Substitutions in a minibinder against a Dietzia oxidoreductase

The target is a Dietzia oxidoreductase, or possibly one domain of it: MALFGRRKSNSKYDGGRPISPEDLEHFRTWCATRAGIDGYVEPATVVNPVSLLLVDILGEYTRRPIGSWDAADRLGRELGFAVYAADETGYPRRMRERDEAMRLKQKRERRERMREEMRRLEQERNER

The starting binder has 63 residues: DNYDIEVKVKKMGDKYLVDLKIDGYKKRFPIPEERAEKALELTTNPILKRIFRKILEAIKEVQ

This is the structural model for those sequences.
Amino acid sequence: MALFGRRKSNSKYDGGRPISPEDLEHFRTWCATRAGIDGYVEPATVVNPVSLLLVDILGEYTRRPIGSWDAADRLGRELGFAVYAADETGYPRRMRERDEAMRLKQKRERRERMREEMRRLEQERNER
Amino acid sequence: DNYDIEVKVKKMGDKYLVDLKIDGYKKRFPIPEERAEKALELTTNPILKRIFRKILEAIKEVQ
Repeated sequence: MALFGRRKSNSKYDGGRPISPEDLEHFRTWCATRAGIDGYVEPATVVNPVSLLLVDILGEYTRRPIGSWDAADRLGRELGFAVYAADETGYPRRMRERDEAMRLKQKRERRERMREEMRRLEQERNER
Repeated sequence: DNYDIEVKVKKMGDKYLVDLKIDGYKKRFPIPEERAEKALELTTNPILKRIFRKILEAIKEVQ
């Protein structure tokens, strides 16, 4: 089956260093346990290389440098995901929704731990 | 854990074409049976486990 096959010839998606063997294996391992994966190629900036972000059906994601659009496209053909240009399509709504849910959950858990620690310290003070 | 998960599959050569619907999201993708089996074995996410379980159940119905 043909994946999204639009070729990017813009230099902002070229000129990065080739993906390391470690990052390639990371993508393969990450994909092996997930469903409904889409890939988003992120253009190089002054501080960041060309990167590939993979998002699963639940909005969980992973990101590594990829070197070029062509490398991302080849990997997508190998692993079964479509590749999109992040600066043209944006990121899927499920990714943003999951990030916000996780941020809120972590804030609640941090407050609960702080309350528990304050109760523990108050108990220690009273037992003096 | 309250996700509404619907899976349909269609045999496509030596793979299966999966139509997955979860909580209003839809995704269609091919998967070999052995990859779905491996994913079910290895994933620790309970929602992903449910997804792959349903994929394998659907595969058995079209074999």

The site centres on two target loops, one carrying Thr33, Arg34, Ala35 and Gly36, the other the hydrophobic pair Ile57 and Leu58. Target helices supply Leu79, Arg94 and Glu97 nearby. All structures here, and all verdicts on whether binding rises, falls or holds, are computed rather than measured. Each round starts from the best design so far, called the reference.

1. Leu48Ile alters a residue in the binder's second helix that rests on target Arg34 and Leu58. Following this substitution, the complex shows severely impaired predicted binding. Ile48 keeps only Leu58, while binder Phe29 loses target Ala35 and binder Phe52 loses target Thr33. Branching closer to the backbone probably changes how the helix sits on the loop. Leu48 stays.

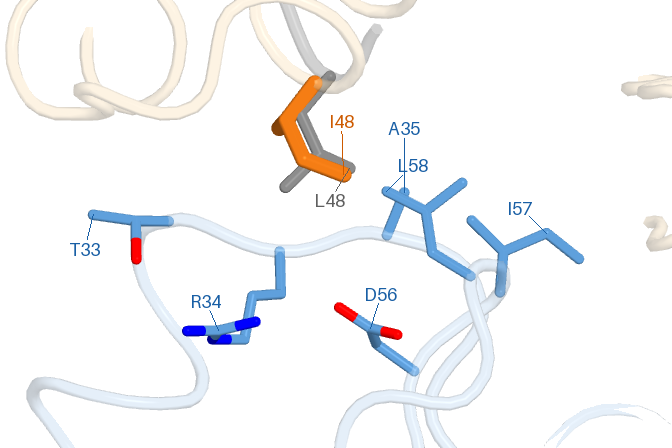
Leu48Ile, with the old side chain gray, the new one orange, and target residues including Arg34 and Leu58 blue. Here and below, any dashes link polar atoms that lie close in one sampled model; the text goes by what most predictions agree on, which may be fewer bonds.

2. Leu42Val shortens a residue in the binder's first helix that only grazes target Thr33. As long as it is included, the binder is expected to underperform the reference, so it is dropped. Val42 grazes Thr33 too, so the contacts offer no explanation, though valine's lower helix propensity may matter.

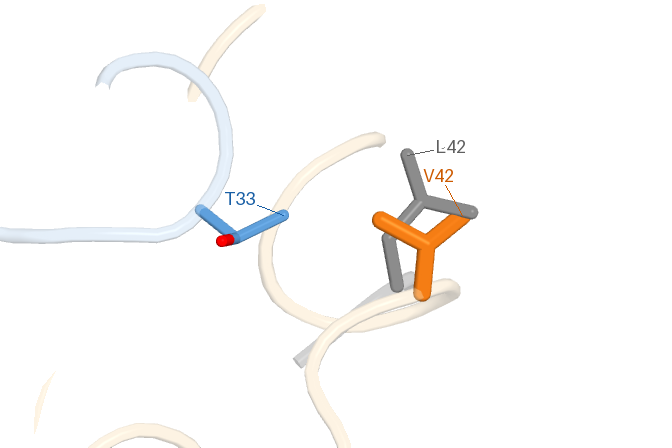
Leu42Val beside target Thr33.

3. Tyr25Asn+Lys27Ala changes the binder's third strand. Tyr25 lies against target Arg94 and hydrogen-bonds to its backbone and to Glu97, while Lys27 meets target Gly36 and Ile57 and forms a salt bridge with Asp38. Compared with the reference, this pair produces tighter predicted binding and is carried forward. Asn25 contacts target Ile57 and Arg94, and Ala27 just brushes Gly36 and Ile57. Exposed polar interactions often contribute little because water competes for them, and smaller residues may let the strand settle better. Neither substitution can be credited separately.

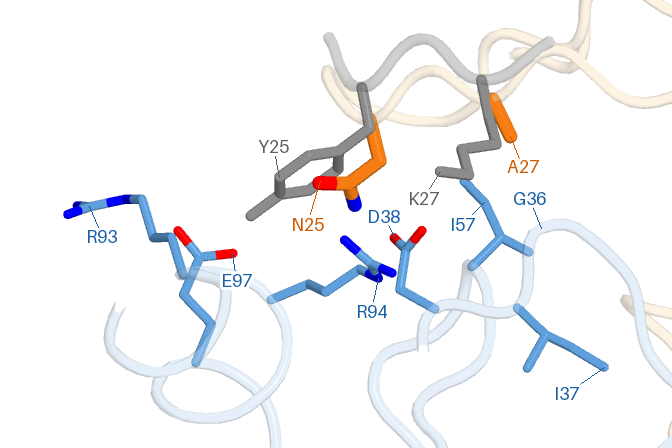
Tyr25Asn+Lys27Ala with target Gly36, Asp38, Ile57, Arg94 and Glu97.

4. Ala27Glu+Leu42Tyr enlarges two lightly engaged binder residues, Ala27 near target Gly36 and Ile57, and Leu42 near target Thr33. The pair makes predicted binding much weaker and is discarded. No reliable bound arrangement emerges, so there are no new contacts to read. Glutamate might be repelled by target Asp38, or the tyrosine might not fit.

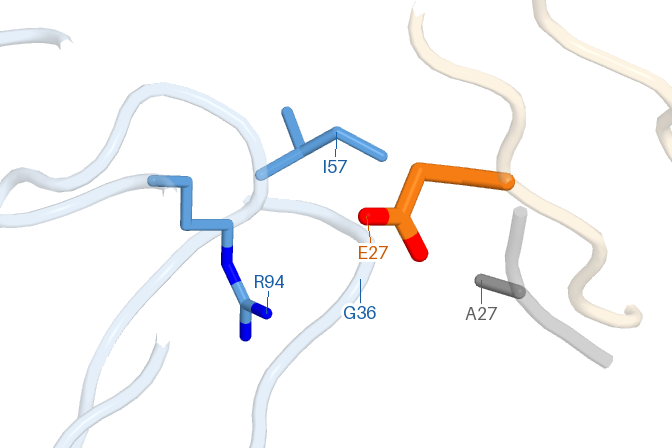
Ala27Glu with target Gly36, Ile57 and Arg94.

5. Thr43Ser removes a methyl group from a binder loop residue lying against target Thr33. Against the target, it makes for an essentially unchanged binder in the prediction. Serine holds the same contact, suggesting that the methyl adds little. The reference keeps Thr43.

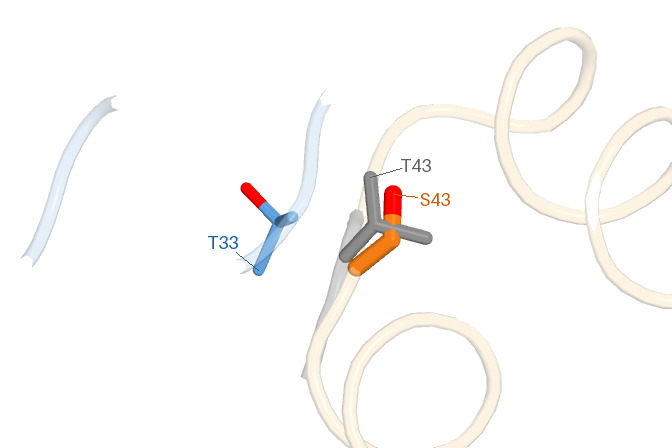
Thr43Ser next to target Thr33.

6. Phe29Met+Arg35Asn replaces a third-strand ring that covers target Ala35 and Gly36, and a first-helix arginine that now skims target Cys31 and Ala32. Once both are in the sequence, computed affinity is about the same, and neither is kept. Met29 retains target Ala35, and Asn35 has no lasting contact. Neither original side chain seems essential, although opposing effects could cancel.

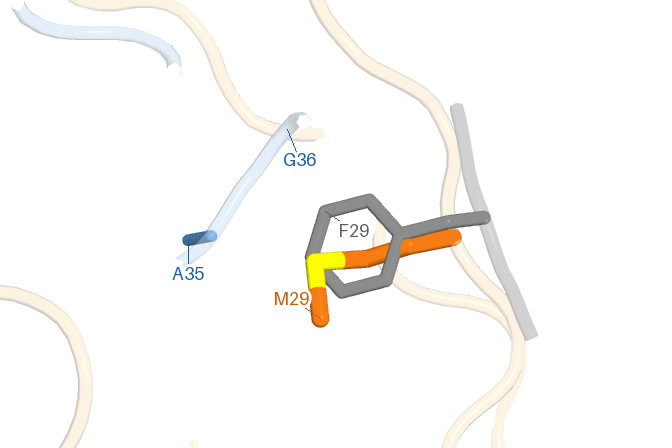
Phe29Met with target Ala35 and Gly36.

7. Lys26Ser+Phe29Asp changes the same ring along with binder Lys26, which only brushes target Ile57. Following these substitutions, the complex shows roughly unchanged modelled binding, and the reference stands. Ser26 remains marginal, and Asp29 lightly touches target Gly36 and Ile37. Meanwhile binder Ile22 reaches target Leu58, and binder Arg35 hydrogen-bonds to the backbone of target Cys31 and Arg34. These gains may offset the lost ring packing.

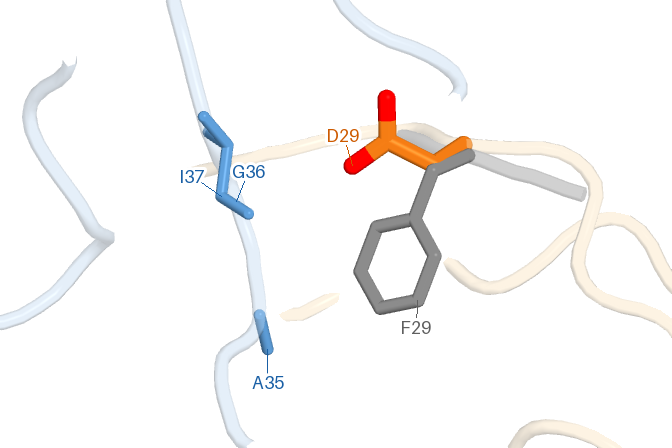
Phe29Asp with target Ala35, Gly36 and Ile37.

8. Asn25Ser+Leu42Val trims binder Asn25, which contacts target Ile57 and Arg94, and revisits the position beside target Thr33. With this pair included, the binder is predicted to fall short of the reference, and both are dropped. Ser25 keeps Ile57 but loses Arg94, while Val42 still grazes Thr33. Leu42Val is unfavorable alone in round 2, so the serine is not necessarily to blame.

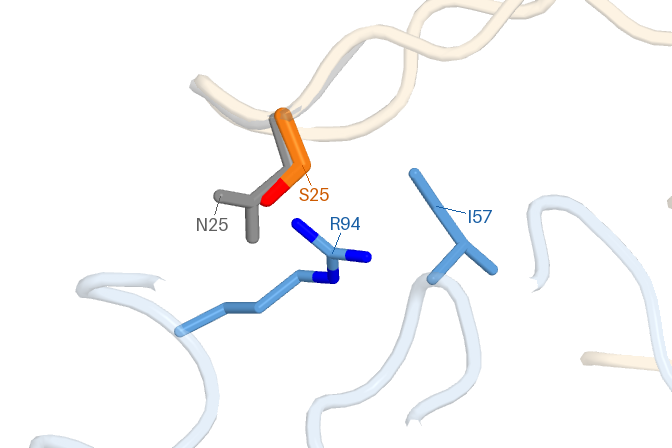
Asn25Ser with target Ile57 and Arg94.

9. Ile47Leu swaps isomers where the binder's second helix leans on target Leu58. Relative to the reference, it produces looser computed binding, so Ile47 stays. Leucine meets the same partner, leaving the loss unexplained by the contacts, though a finer difference in shape is plausible.

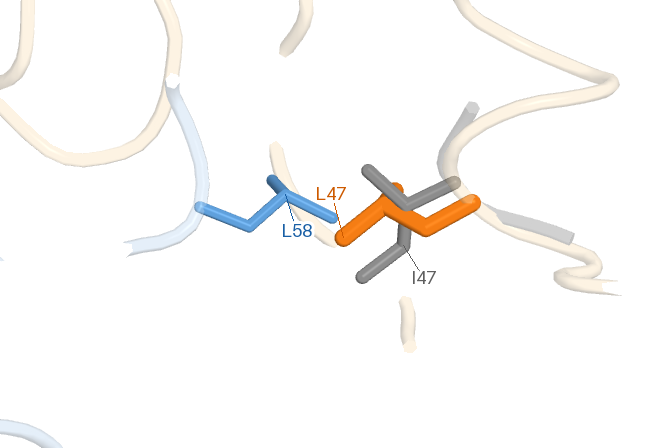
Ile47Leu beside target Leu58.

10. Phe29Leu puts a branched aliphatic group in place of the ring over target Ala35 and Gly36. It makes predicted binding far weaker and is set aside. Leu29 finds no stable partner, binder Asn25 loses target Ile57, and binder Phe52 loses target Ala35, although binder Tyr3 gains target Leu58. Since the variants with methionine or aspartate here hold up, leucine's particular shape is a likelier cause than removal of the ring.

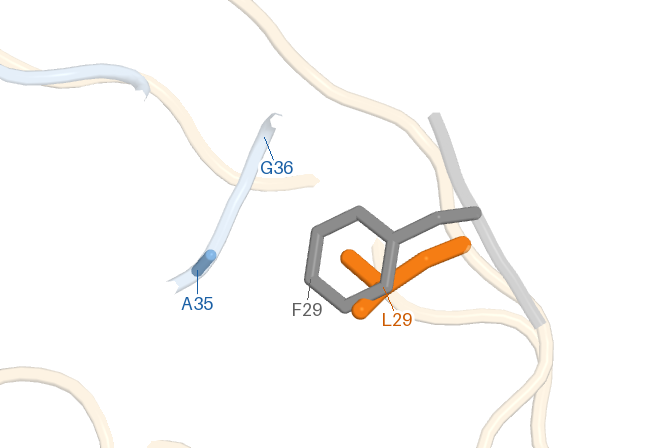
Phe29Leu with target Ala35 and Gly36.

11. Ile22Val+Ile51Arg shortens a second-strand residue resting on target Ile57 and adds charge at a second-helix position that skims target Ala35 and Ile57. Against the target, this makes for a much worse predicted binder, and the reference is retained. The variant cannot be placed on the target with confidence. Arginine may be costly in these nonpolar surroundings, and valine may leave a gap, but their effects cannot be separated.

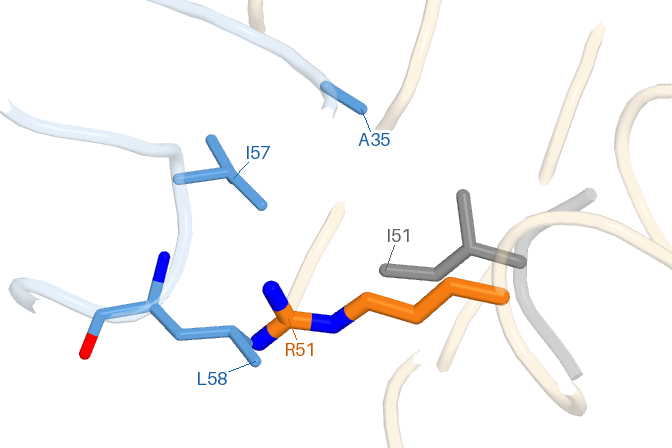
Ile51Arg, laid onto the earlier design's pose, with target Ala35, Ile57 and Leu58.

12. Ala39Glu changes a small first-helix residue in slight contact with target Ala32 and Thr33. Once it is in the sequence, expected affinity is far lower, so Ala39 remains. There is no trustworthy pose to inspect. A longer, charged side chain may simply lack room so close to the target.

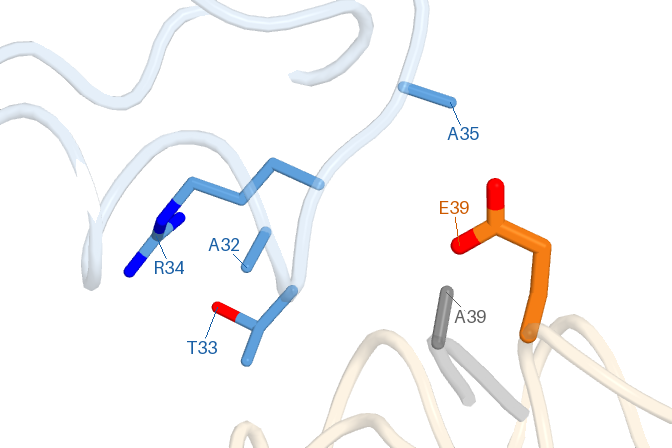
Ala39Glu with target Ala32, Thr33, Arg34 and Ala35.

13. Thr43Asn+Leu48Met alters the binder loop residue on target Thr33 and the helix residue on target Arg34 and Leu58. Following the pair, the complex shows improved predicted binding, and this becomes the reference. Asn43 still lies against Thr33 and adds a hydrogen bond to its backbone. Met48 keeps leucine's partners and extends to target Asp56, while binder Ala27 settles onto target Gly36. The amide's reach and methionine's flexibility could each help, but this round does not isolate either.

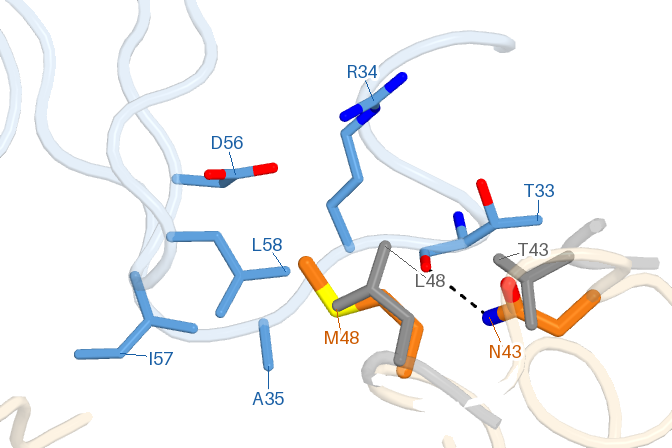
Thr43Asn+Leu48Met with target Thr33, Arg34, Asp56 and Leu58.

14. Phe29Asn replaces the ring over target Ala35 and Gly36 with a small neutral amide. It makes modelled binding stronger and is carried forward. Asn29 sits on Gly36 and hydrogen-bonds to the backbone of target Ile37 and Gly80. Binder Tyr3, Leu20 and Pro30 gain packing against target Leu58, Ala35 and Gly80, respectively, while binder Asn25 and Asn43 lose theirs against target Ile57 and Thr33. Exposed backbone probably suits a side chain that can both donate and accept hydrogen bonds, which none of the other residues tried here can.

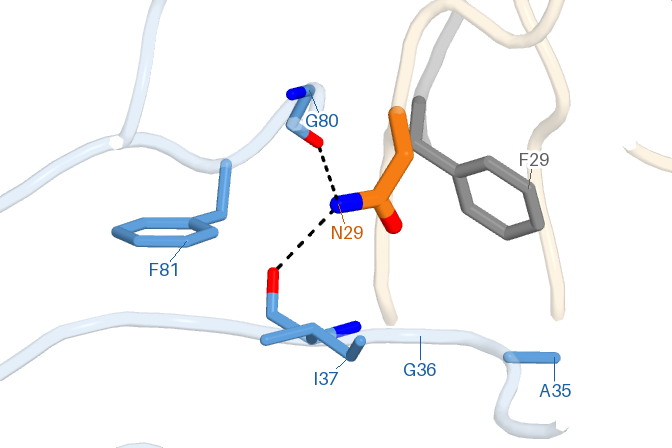
Phe29Asn with target Ala35, Gly36, Ile37, Gly80 and Phe81.

15. Asn43Thr+Phe52Trp reverts the binder residue bonded to the backbone of target Thr33 and enlarges the second-helix ring spanning target Thr33, Arg34 and Ala35. As long as both are included, the binder is expected to track the reference closely, and they are not adopted. Trp52 retains Arg34 and Ala35 and takes over the hydrogen bond to Thr33, against which binder Thr43 and Ala39 now rest. The indole may make up for the lost amide.

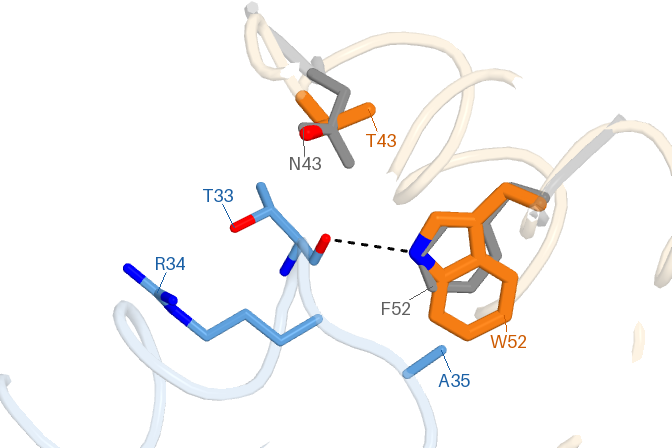
Asn43Thr+Phe52Trp with target Thr33, Arg34 and Ala35.

16. Leu20Tyr+Ala39Leu adds bulk at a second-strand residue on target Ala35 and Ile57, and at the alanine beside target Ala32 and Thr33. Compared with the reference, it produces much looser predicted binding and is rejected. Tyr20 adds target Gly36, but Leu39 makes no persistent contact. Binder Asn29 and Arg35 gain hydrogen bonds to the target backbone, yet binder Asn43 loses its bond to target Thr33 and binder Phe52 loses target Ala35. Either larger residue may shift the binder out of position, so new contacts need not mean a better fit.

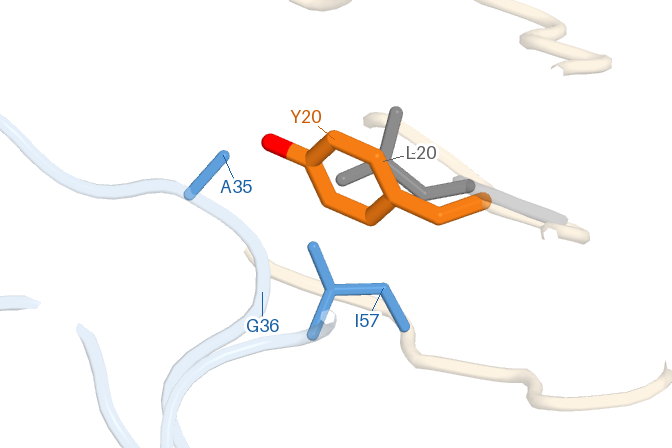
Leu20Tyr with target Ala35, Gly36 and Ile57.

17. Tyr3Arg changes a loop residue near the binder's N-terminus that lies against target Leu58. Against the target, it makes for a binder predicted to be about as good, and Tyr3 is retained. Arg3 hardly reaches Leu58, which suggests that this contact is dispensable.

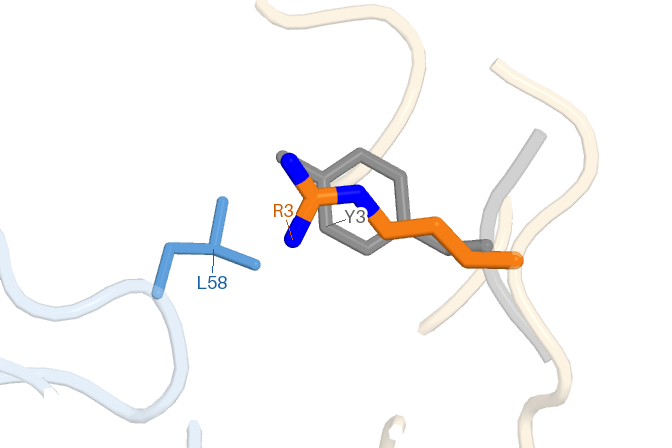
Tyr3Arg beside target Leu58.

The best design is Tyr25Asn+Lys27Ala+Phe29Asn+Thr43Asn+Leu48Met, which has a confidently modelled interface and is predicted to bind far better than the start: DNYDIEVKVKKMGDKYLVDLKIDGNKARNPIPEERAEKALELNTNPIMKRIFRKILEAIKEVQ

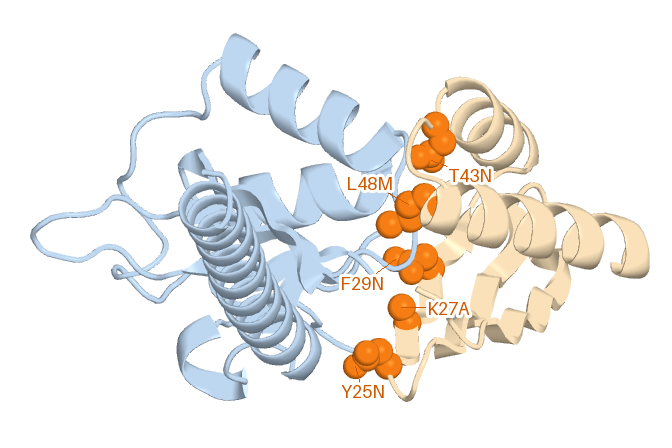
The final complex, with the target pale blue, the binder pale orange and the side chains that differ from the start as orange spheres.

The predictions favor a binder that combines closely fitted hydrophobic packing with hydrogen bonds to the target's loop backbone. Binder Leu20 and Ile22 cover target Ile57, binder Ile47 and Met48 cover target Leu58, and an aromatic residue at binder position 52 spans target Thr33 to Ala35. The clearest polar preference is asparagine at binder position 29, bonding to target Ile37 and Gly80. Binder Asn43, bonded to target Thr33, is favored together with Met48, as is the compact pair Asn25 and Ala27, next to target Arg94 and Gly36.

The same predictions argue against glutamate at binder position 39 and, less certainly because they come in pairs, against Glu27, Tyr42, Val22, Arg51, Tyr20 and Leu39 in the binder. They also disfavor the conservative-looking Leu48Ile, Ile47Leu, Leu42Val and Phe29Leu, so a replacement seems to need a suitable shape as well as suitable chemistry.